Editing a nanobody against a VRR-NUC domain protein

The target is a VRR-NUC domain-containing protein, possibly just one domain of it, from a marine sediment metagenome. The binder is a 126-residue nanobody. Every structure and outcome here is predicted by computer, and nothing has been measured.

Target: MPKQGPEYRFRTRLCRRFDWAGYVAVKCAGSRPFDLIVMKGGYVAAVELKALGEDISPEQRSMQVRLAEQAGIDLILLRQYPRGRVLAVSLLEGDLSERGLQMLIEVLEGFLVDE

Starting nanobody: QVQLVESGGGLVQAGGSLRLSCAASGRIFSNDLMGWFRQAPGKEREIVGAIRWSDGKPYYADSVRGRVTISRDYAQNTVYLQMNSLKPEDTAVYYCAAVEVKKLGGGGYEFLRIYWGQGTQVTVSS

Backbone model:
């Protein structure tokens, strides 16, 4: 896997943002079961990163959903779009938790384009 | 387009209180978040808290939870940050920000862009 592609750069910046926001970010070996696990103050979330045009296989998604539900944690897909936009999607049923939305605000402001 | 103007900064003694205001001109959409960030010398800018425009629901960073209150005046397009029990560590430039957010079906959010105010200095003396 190239270590300098768009997803690698997004992941690198994102981990730096998590660190500055006070989260412990754990990069999972081989991106299994998730790309990242992030933790702060009793909150835990699993984070999957995808570049434009990449998808999670149905089998991987089913496994990740099962694990996140068993652990009682958020499972969030992040995708950076051109012009500084960021898509954040809960892969579990329902909306993001309020704590998950707070985490996204804390972390993503540095990626958004300033008007 | 949104323009943001902060006011209310200044010098205050440790243990004191201060109220910052942020007046927005332009359109604020219902899923937008308005919030406060701060940047101390030599540090990265960090969130203080935010409020969802539609329902006034606040979110706070853990470092300030219990010491700050964010509120909004819907009619005047204004957001406030009430800070109490101020410490020298709270010394920073405080920025108002508006984050344009589009809520998608199925539990998704698209974060589109951020607008920044000019910043207002808060200095807490010991």
């Amino acid at each position: 896997m190239p270590k300098q592609g768009p997803e690698y750069r997004f992941r690198t910046r994102l981990c730096r943002r998590f660190d500055w926001a006070g989260y412990v970010a754990v990069k999972c070996a081989g991106s299994r079961p998730f790309d990242l696990i992030v933790m702060k103050g009793g909150y835990v979330a699993a984070v999957e990163l995808k570049a434009l045009g990449e998808d999670i296989s149905p089998e991987q998604r089913s496994m990740q959903v099962r694990l996140a539900e068993q652990a009682g944690i958020d499972l969030i897909l992040l995708r950076q779009y051109p012009r500084g936009r960021v898509l954040a999607v809960s892969l579990l049923e329902g909306d993001l938790s309020e704590r998950g939305l707070q985490m996204l605000i804390e972390v993503l402001e540095g990626f958004l384009v300033d008007e | 387009q949104v323009q943001l103007v902060e006011s209310g900064g200044g010098l205050v003694q440790a243990g004191g209180s201060l109220r910052l205001s942020c007046a927005a001109s332009g359109r604020i959409f219902s899923n937008d978040l308005m919030g406060w960030f701060r940047q101390a010398p030599g540090k990265e800018r960090e969130i203080v808290g935010a409020i969802r425009w539609s329902d006034g629901k606040p979110y706070y960073a853990d470092s300030v939870r219990g010491r700050v209150t964010i509120s909004r005046d819907y009619a005047q397009n204004t957001v406030y940050l009430q800070m109490n029990s101020l410490k020298p560590e709270d010394t920073a430039v405080y920025y108002c920000a508006a984050v344009e957010v589009k809520k998608l079906g199925g539990g998704g959010y698209e974060f589109l862009r951020i607008y920044w105010g000019q910043g207002t200095q808060v200095t807490v003396s010991s």

Numbering runs sequentially along each chain, with no antibody scheme. In the starting model, the nanobody's CDR3 lies along a target strand, with Gly107, Tyr109 and Phe111 making backbone hydrogen bonds to the target's Ser90, Ala88 and Val86. The end of CDR3 follows the target's C-terminal tail, while CDR1, CDR2 and framework residues cover a target helix around Ile105. Each step is compared with the parent sequence, meaning the best design so far.

Step 1. Changing valine 99 to isoleucine and phenylalanine 111 to glycine, both in CDR3, gives a far poorer predicted binder, with no reliable pose. Val99 only grazes the target's Leu112, whereas Phe111 sits among the target's Ala88, Leu104, Leu108 and Leu112. Glycine would leave that hydrophobic pocket empty, which is a plausible cause, though this step cannot separate the edits.

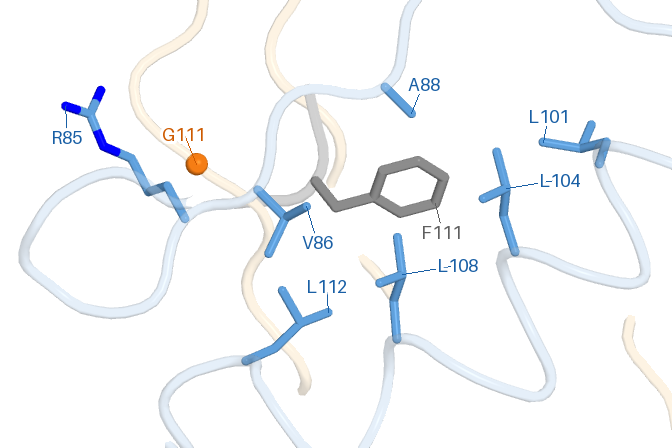
Phenylalanine 111 to glycine, laid onto the earlier pose near the target's Leu104, Leu108 and Leu112, with old side chains in gray, new in orange and target residues in blue. Only one of the repeated predictions is pictured each time, with dashes for its possible hydrogen bonds; the description keeps to bonds found in a majority of the models.

Step 2. With isoleucine 114 to threonine, the design ranks much lower and cannot be placed with confidence. Ile114, late in CDR3, rests against the target's Leu112 and forms backbone hydrogen bonds with its Val113 and Glu115. Threonine keeps the branched shape but is smaller and polar, so the position probably needs hydrophobic bulk.

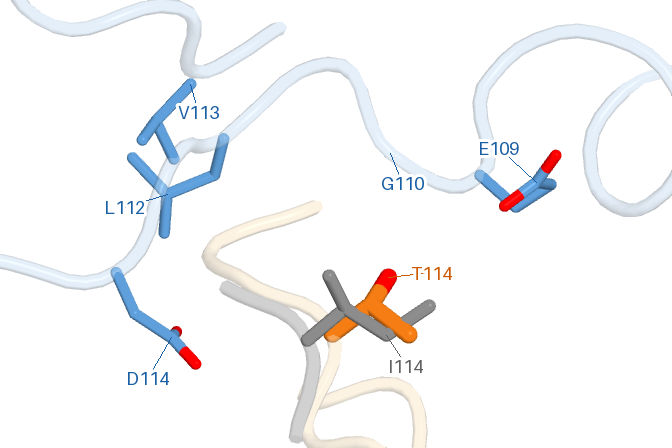
Isoleucine 114 to threonine, with the target's Leu112, Val113 and Asp114.

Step 3. Glycine 106 to proline plus glycine 108 to isoleucine outperforms the parent sequence in silico, and both CDR3 edits are carried forward. Ile108 lies against the target's Val89, which the glycine only brushed, and Pro106 makes a faint contact with the target's Gly94. The binder's Gly107 and Tyr109 gain hydrogen bonds to the target's Asp95, while framework Ile47 loses contact with its Glu106. Added packing and a stiffer loop may both help, but neither edit is tested alone.

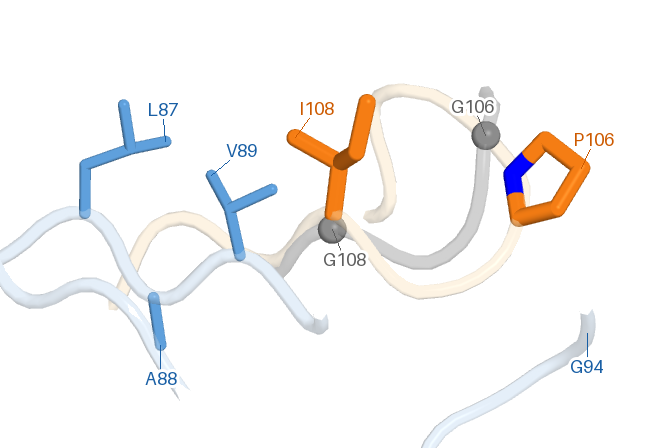
Glycine 106 to proline and glycine 108 to isoleucine, with the target's Val89 and Gly94.

Step 4. Phenylalanine 111 to tyrosine scores far below the parent sequence. The contacts do not explain this: tyrosine keeps the backbone bond to the target's Val86, touches the same leucines and also reaches its Ala88, while the binder's Trp116 gains contact with the target's Glu109. One possibility is that a hydroxyl is costly to bury in so greasy a pocket.

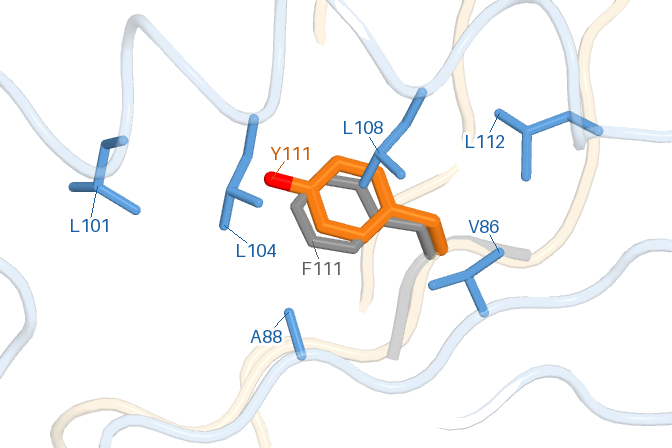
Phenylalanine 111 to tyrosine, with the target's Val86, Ala88, Leu104, Leu108 and Leu112.

Step 5. Changing the binder's leucine 112 to lysine leaves the ranking about level, and the parent sequence stays. Both side chains merely skim the target's Arg85 and Leu112. This CDR3 position seems peripheral enough to accept a charge without profiting from it.

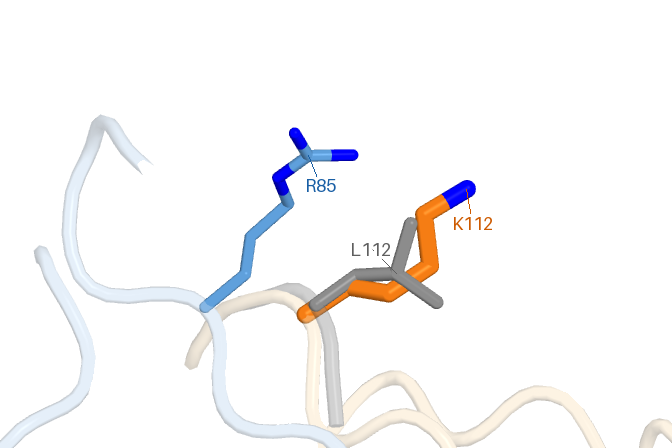
Leucine 112 to lysine, with the target's Arg85.

Step 6. Phenylalanine 111 to leucine is expected to reduce affinity sharply, and no dependable pose emerges. Leucine is hydrophobic too, but it is smaller and lacks the flat ring that fits among the target's Leu104, Leu108 and Leu112. Taken with glycine and tyrosine, this suggests that the pocket selects for shape as well as nonpolar character.

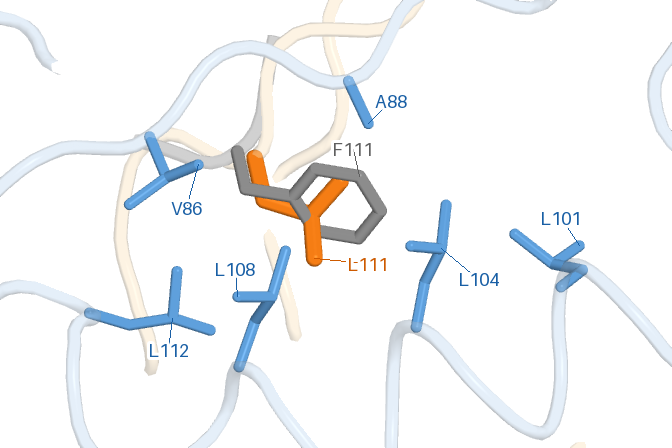
Phenylalanine 111 to leucine, with the target's Leu104, Leu108 and Leu112.

Step 7. After isoleucine 114 to histidine, the design underperforms badly in silico, and its placement is uncertain. A polar ring replaces the aliphatic group lying against the target's Leu112. As with threonine, a poor match to that leucine may unsettle the backbone pairing with the target's tail.

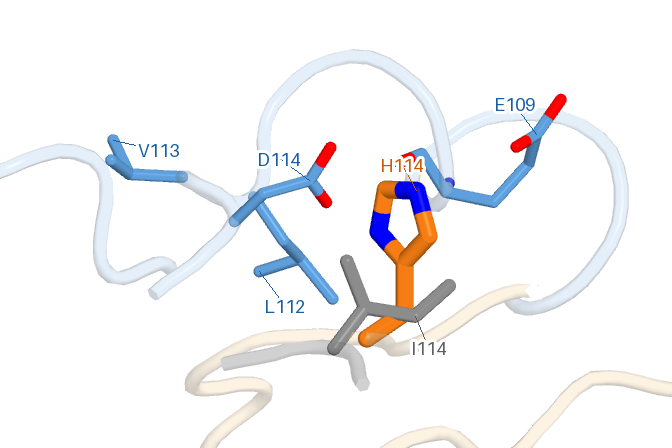
Isoleucine 114 to histidine, with the target's Leu112, Val113 and Asp114.

Step 8. Proline 106 to glycine together with tyrosine 109 to phenylalanine ranks far lower, without a trustworthy pose. In the parent sequence, Tyr109 hydrogen-bonds to the target's Asp95 and lies against its Asp95 and Leu96, while Pro106 hardly meets the target. The missing hydroxyl could matter, as could a looser loop, and the two effects cannot be told apart.

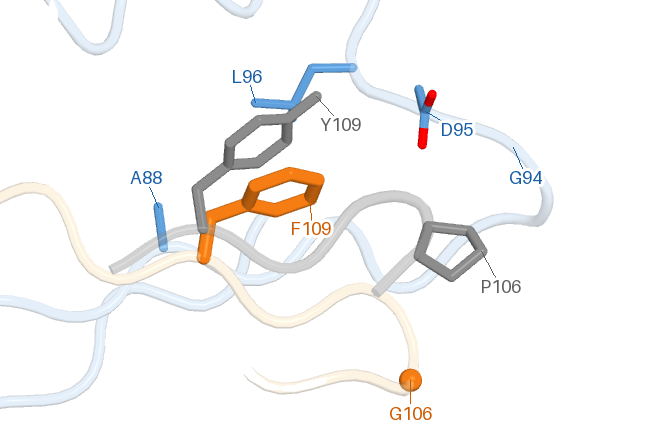
Proline 106 to glycine and tyrosine 109 to phenylalanine, with the target's Gly94, Asp95 and Leu96.

Step 9. Arginine 113 to methionine makes a much poorer predicted binder, and the model settles on no convincing pose. This CDR3 arginine lies against the target's last residue, Glu115, and forms a salt bridge with it in the starting design. Methionine is long but neutral, so losing positive charge beside the acidic tail is a reasonable explanation.

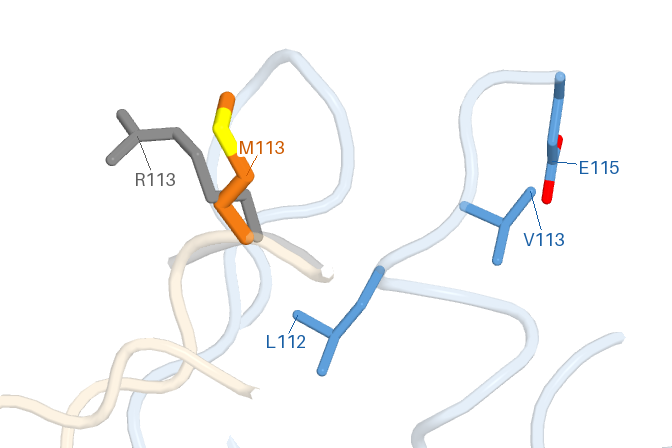
Arginine 113 to methionine, with the target's Leu112, Val113 and Glu115.

Step 10. The variant with glycine 107 to lysine scores far below the parent sequence. Lysine keeps the backbone pairing with the target's Ser90, touches its Ser90 and Gly94, and bonds to the backbone of its Leu92. Elsewhere, the binder's Arg45 gains a salt bridge to the target's Glu109, and Ile108 reaches the target's Leu87. However, glycine's backbone bond to the target's Asp95 disappears. Despite the extra contacts, a side chain here may distort the turn.

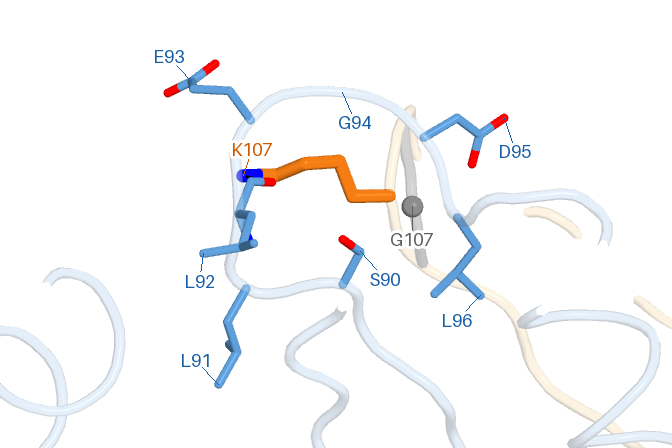
Glycine 107 to lysine, with the target's Ser90, Leu92, Gly94 and Asp95.

Step 11. Valine 99 to isoleucine, now on its own, scores above the parent sequence and is kept. Valine grazes the target's Leu112, and isoleucine grazes both that residue and the target's Glu109. Such light contacts explain little, though the extra carbon may fill space at the base of CDR3. The result points to the glycine at 111 as the likely trouble in step 1.

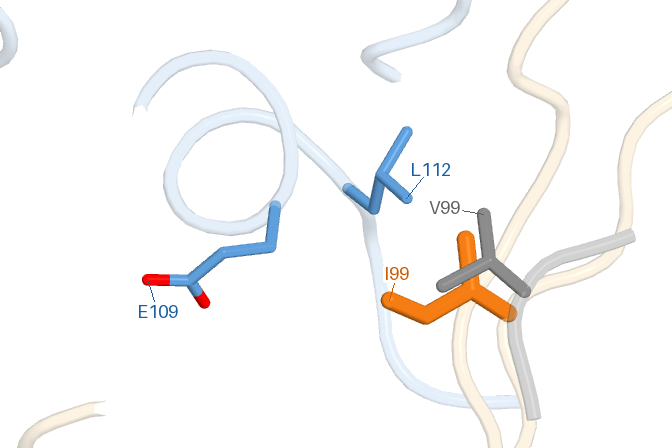
Valine 99 to isoleucine, with the target's Glu109 and Leu112.

Step 12. A large drop in affinity is expected from tyrosine 109 to proline, which yields no credible pose. Tyr109 pairs its backbone with the target's Ala88, bonds to its Asp95 and leans on its Leu96. Proline has no backbone NH, aromatic ring or hydroxyl, so it probably disrupts both the strand pairing and the side-chain contacts.

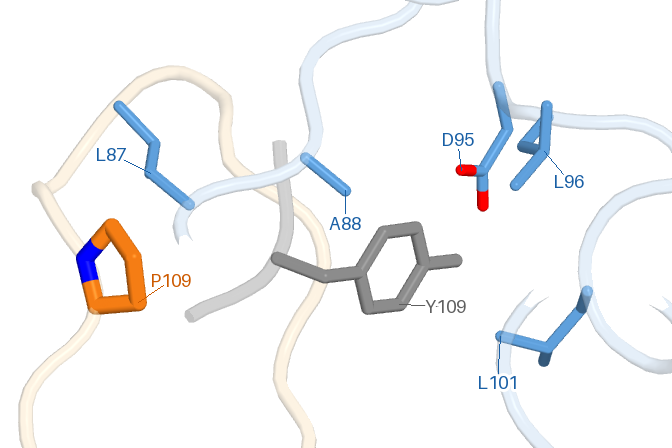
Tyrosine 109 to proline, laid onto the earlier pose, with the target's Ala88, Asp95 and Leu96.

Step 13. Combining phenylalanine 111 to tyrosine with isoleucine 114 to leucine ranks far lower. The nanobody adopts a different pose, in which Tyr111 pairs with the target's Ala88 instead of Val86 and hydrogen-bonds to its Asp95 and the backbone of its Leu96. Leu114 sits on the target's Ile105 and Glu109, with the bond to its Val113 gone. The strand pairing appears to have slipped. Since the tyrosine already fares badly alone, the leucine's own effect is unknown.

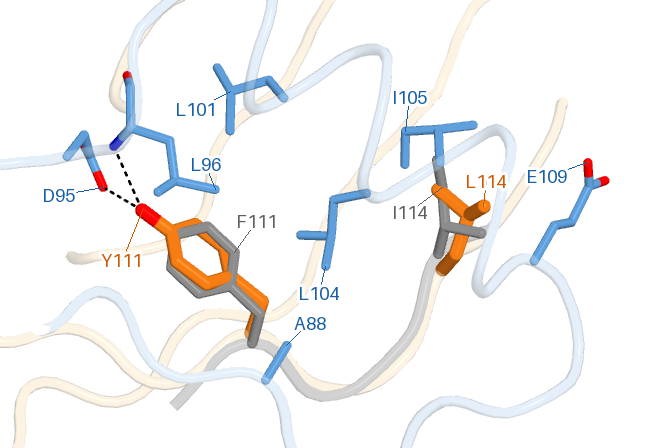
Phenylalanine 111 to tyrosine and isoleucine 114 to leucine, with the old binder laid onto the new pose near the target's Ala88, Asp95, Ile105 and Glu109.

Step 14. Lysine 57 to serine with arginine 113 to isoleucine underperforms heavily in silico, leaving the pose unresolved. Lys57, in CDR2, only brushes the target's Glu98 in the parent sequence, while Arg113 makes a salt bridge with its Glu115. Step 9 makes the lost arginine the likelier cause, although the serine may contribute.

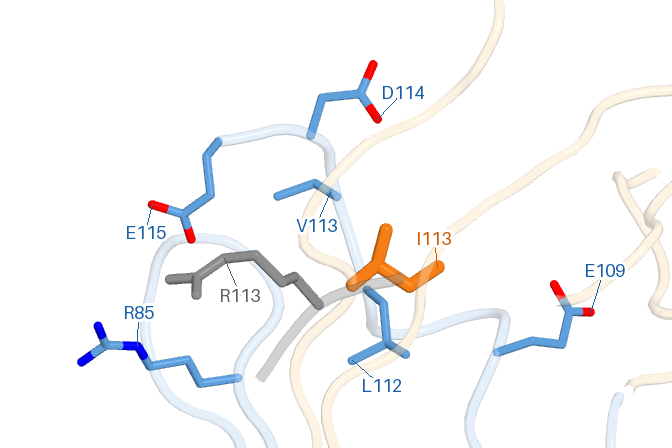
Arginine 113 to isoleucine, with the target's Val113, Asp114 and Glu115.

Step 15. Tyrosine 59 to asparagine, in CDR2, is a poorer predicted binder. Tyrosine spans the target's helix, hydrogen-bonding to Glu98 and covering Gln102 and Ile105, whereas the shorter asparagine just touches Glu98. The binder's Arg45 gains a salt bridge to the target's Glu109, and its Asp62 loses one to the target's Lys40. Reduced coverage of the helix is the probable cost.

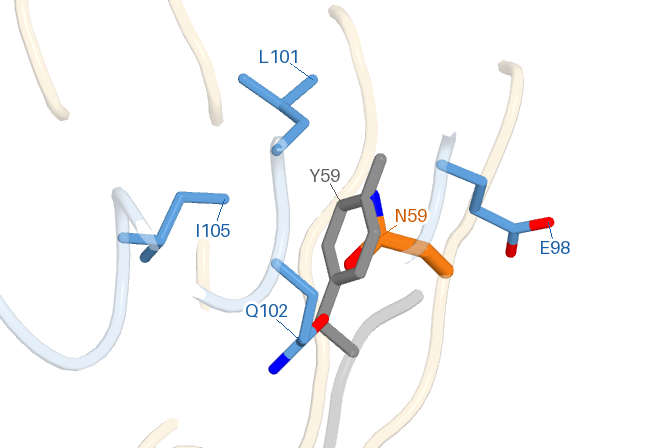
Tyrosine 59 to asparagine, with the target's Glu98, Gln102 and Ile105.

Step 16. With glycine 107 to leucine, the design scores far below the parent sequence and has no clear placement. Glycine's bonds to the target's Ser90 and Asp95 use only its backbone. Since both a charged and a hydrophobic replacement fare badly, the turn probably needs glycine's small size or its freedom of backbone angles.

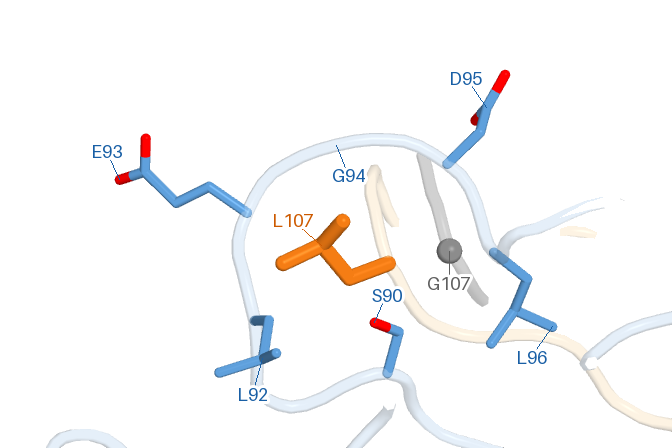
Glycine 107 to leucine, with the target's Ser90, Gly94 and Asp95.

Step 17. Leucine 33 to phenylalanine, in CDR1, is expected to enhance affinity and is kept. Leucine contacts the target's Ile105, and the ring keeps that contact while extending to the target's Leu101. The gain likely comes from covering more of the helix's hydrophobic face.

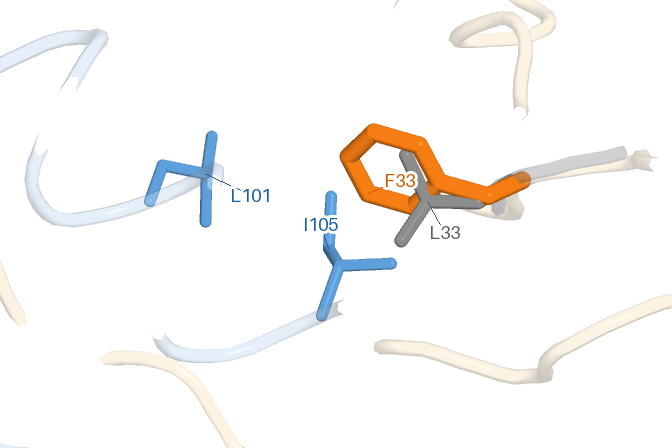
Leucine 33 to phenylalanine, with the target's Leu101 and Ile105.

The best design overall is the one from step 17, which carries Phe33, Ile99, Pro106 and Ile108. It ranks far higher than the start and has a confidently predicted interface.

Final nanobody: QVQLVESGGGLVQAGGSLRLSCAASGRIFSNDFMGWFRQAPGKEREIVGAIRWSDGKPYYADSVRGRVTISRDYAQNTVYLQMNSLKPEDTAVYYCAAIEVKKLGPGIYEFLRIYWGQGTQVTVSS

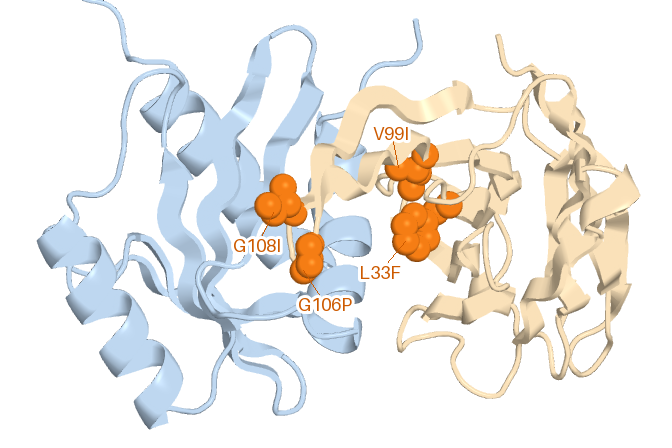
The final complex, with the target in pale blue, the binder in pale orange and side chains that differ from the start as orange spheres.

For this target, the predictions favor a CDR3 that pairs its backbone with the strand at Val86, Ala88 and Ser90. On the binder, that means glycine at 107, a tyrosine at 109 that can reach the target's Asp95, and phenylalanine at 111 for the leucine-lined pocket. At the target's tail, they favor isoleucine at binder position 114 and a positive charge at 113, though the arginine's contact is not evident in the final model. Over the helix, they favor aromatic rings at binder positions 33 and 59.

The modelled gains come from enlarging or stiffening residues around that core: Phe33, Ile99, and Pro106 with Ile108 as a pair. The changes to avoid are bulky side chains at binder position 107, proline at 109, a smaller or hydroxyl-bearing residue at 111, neutral residues at 113 and polar ones at 114. Extra contacts alone are a poor guide, since some variants add them and still rank far lower.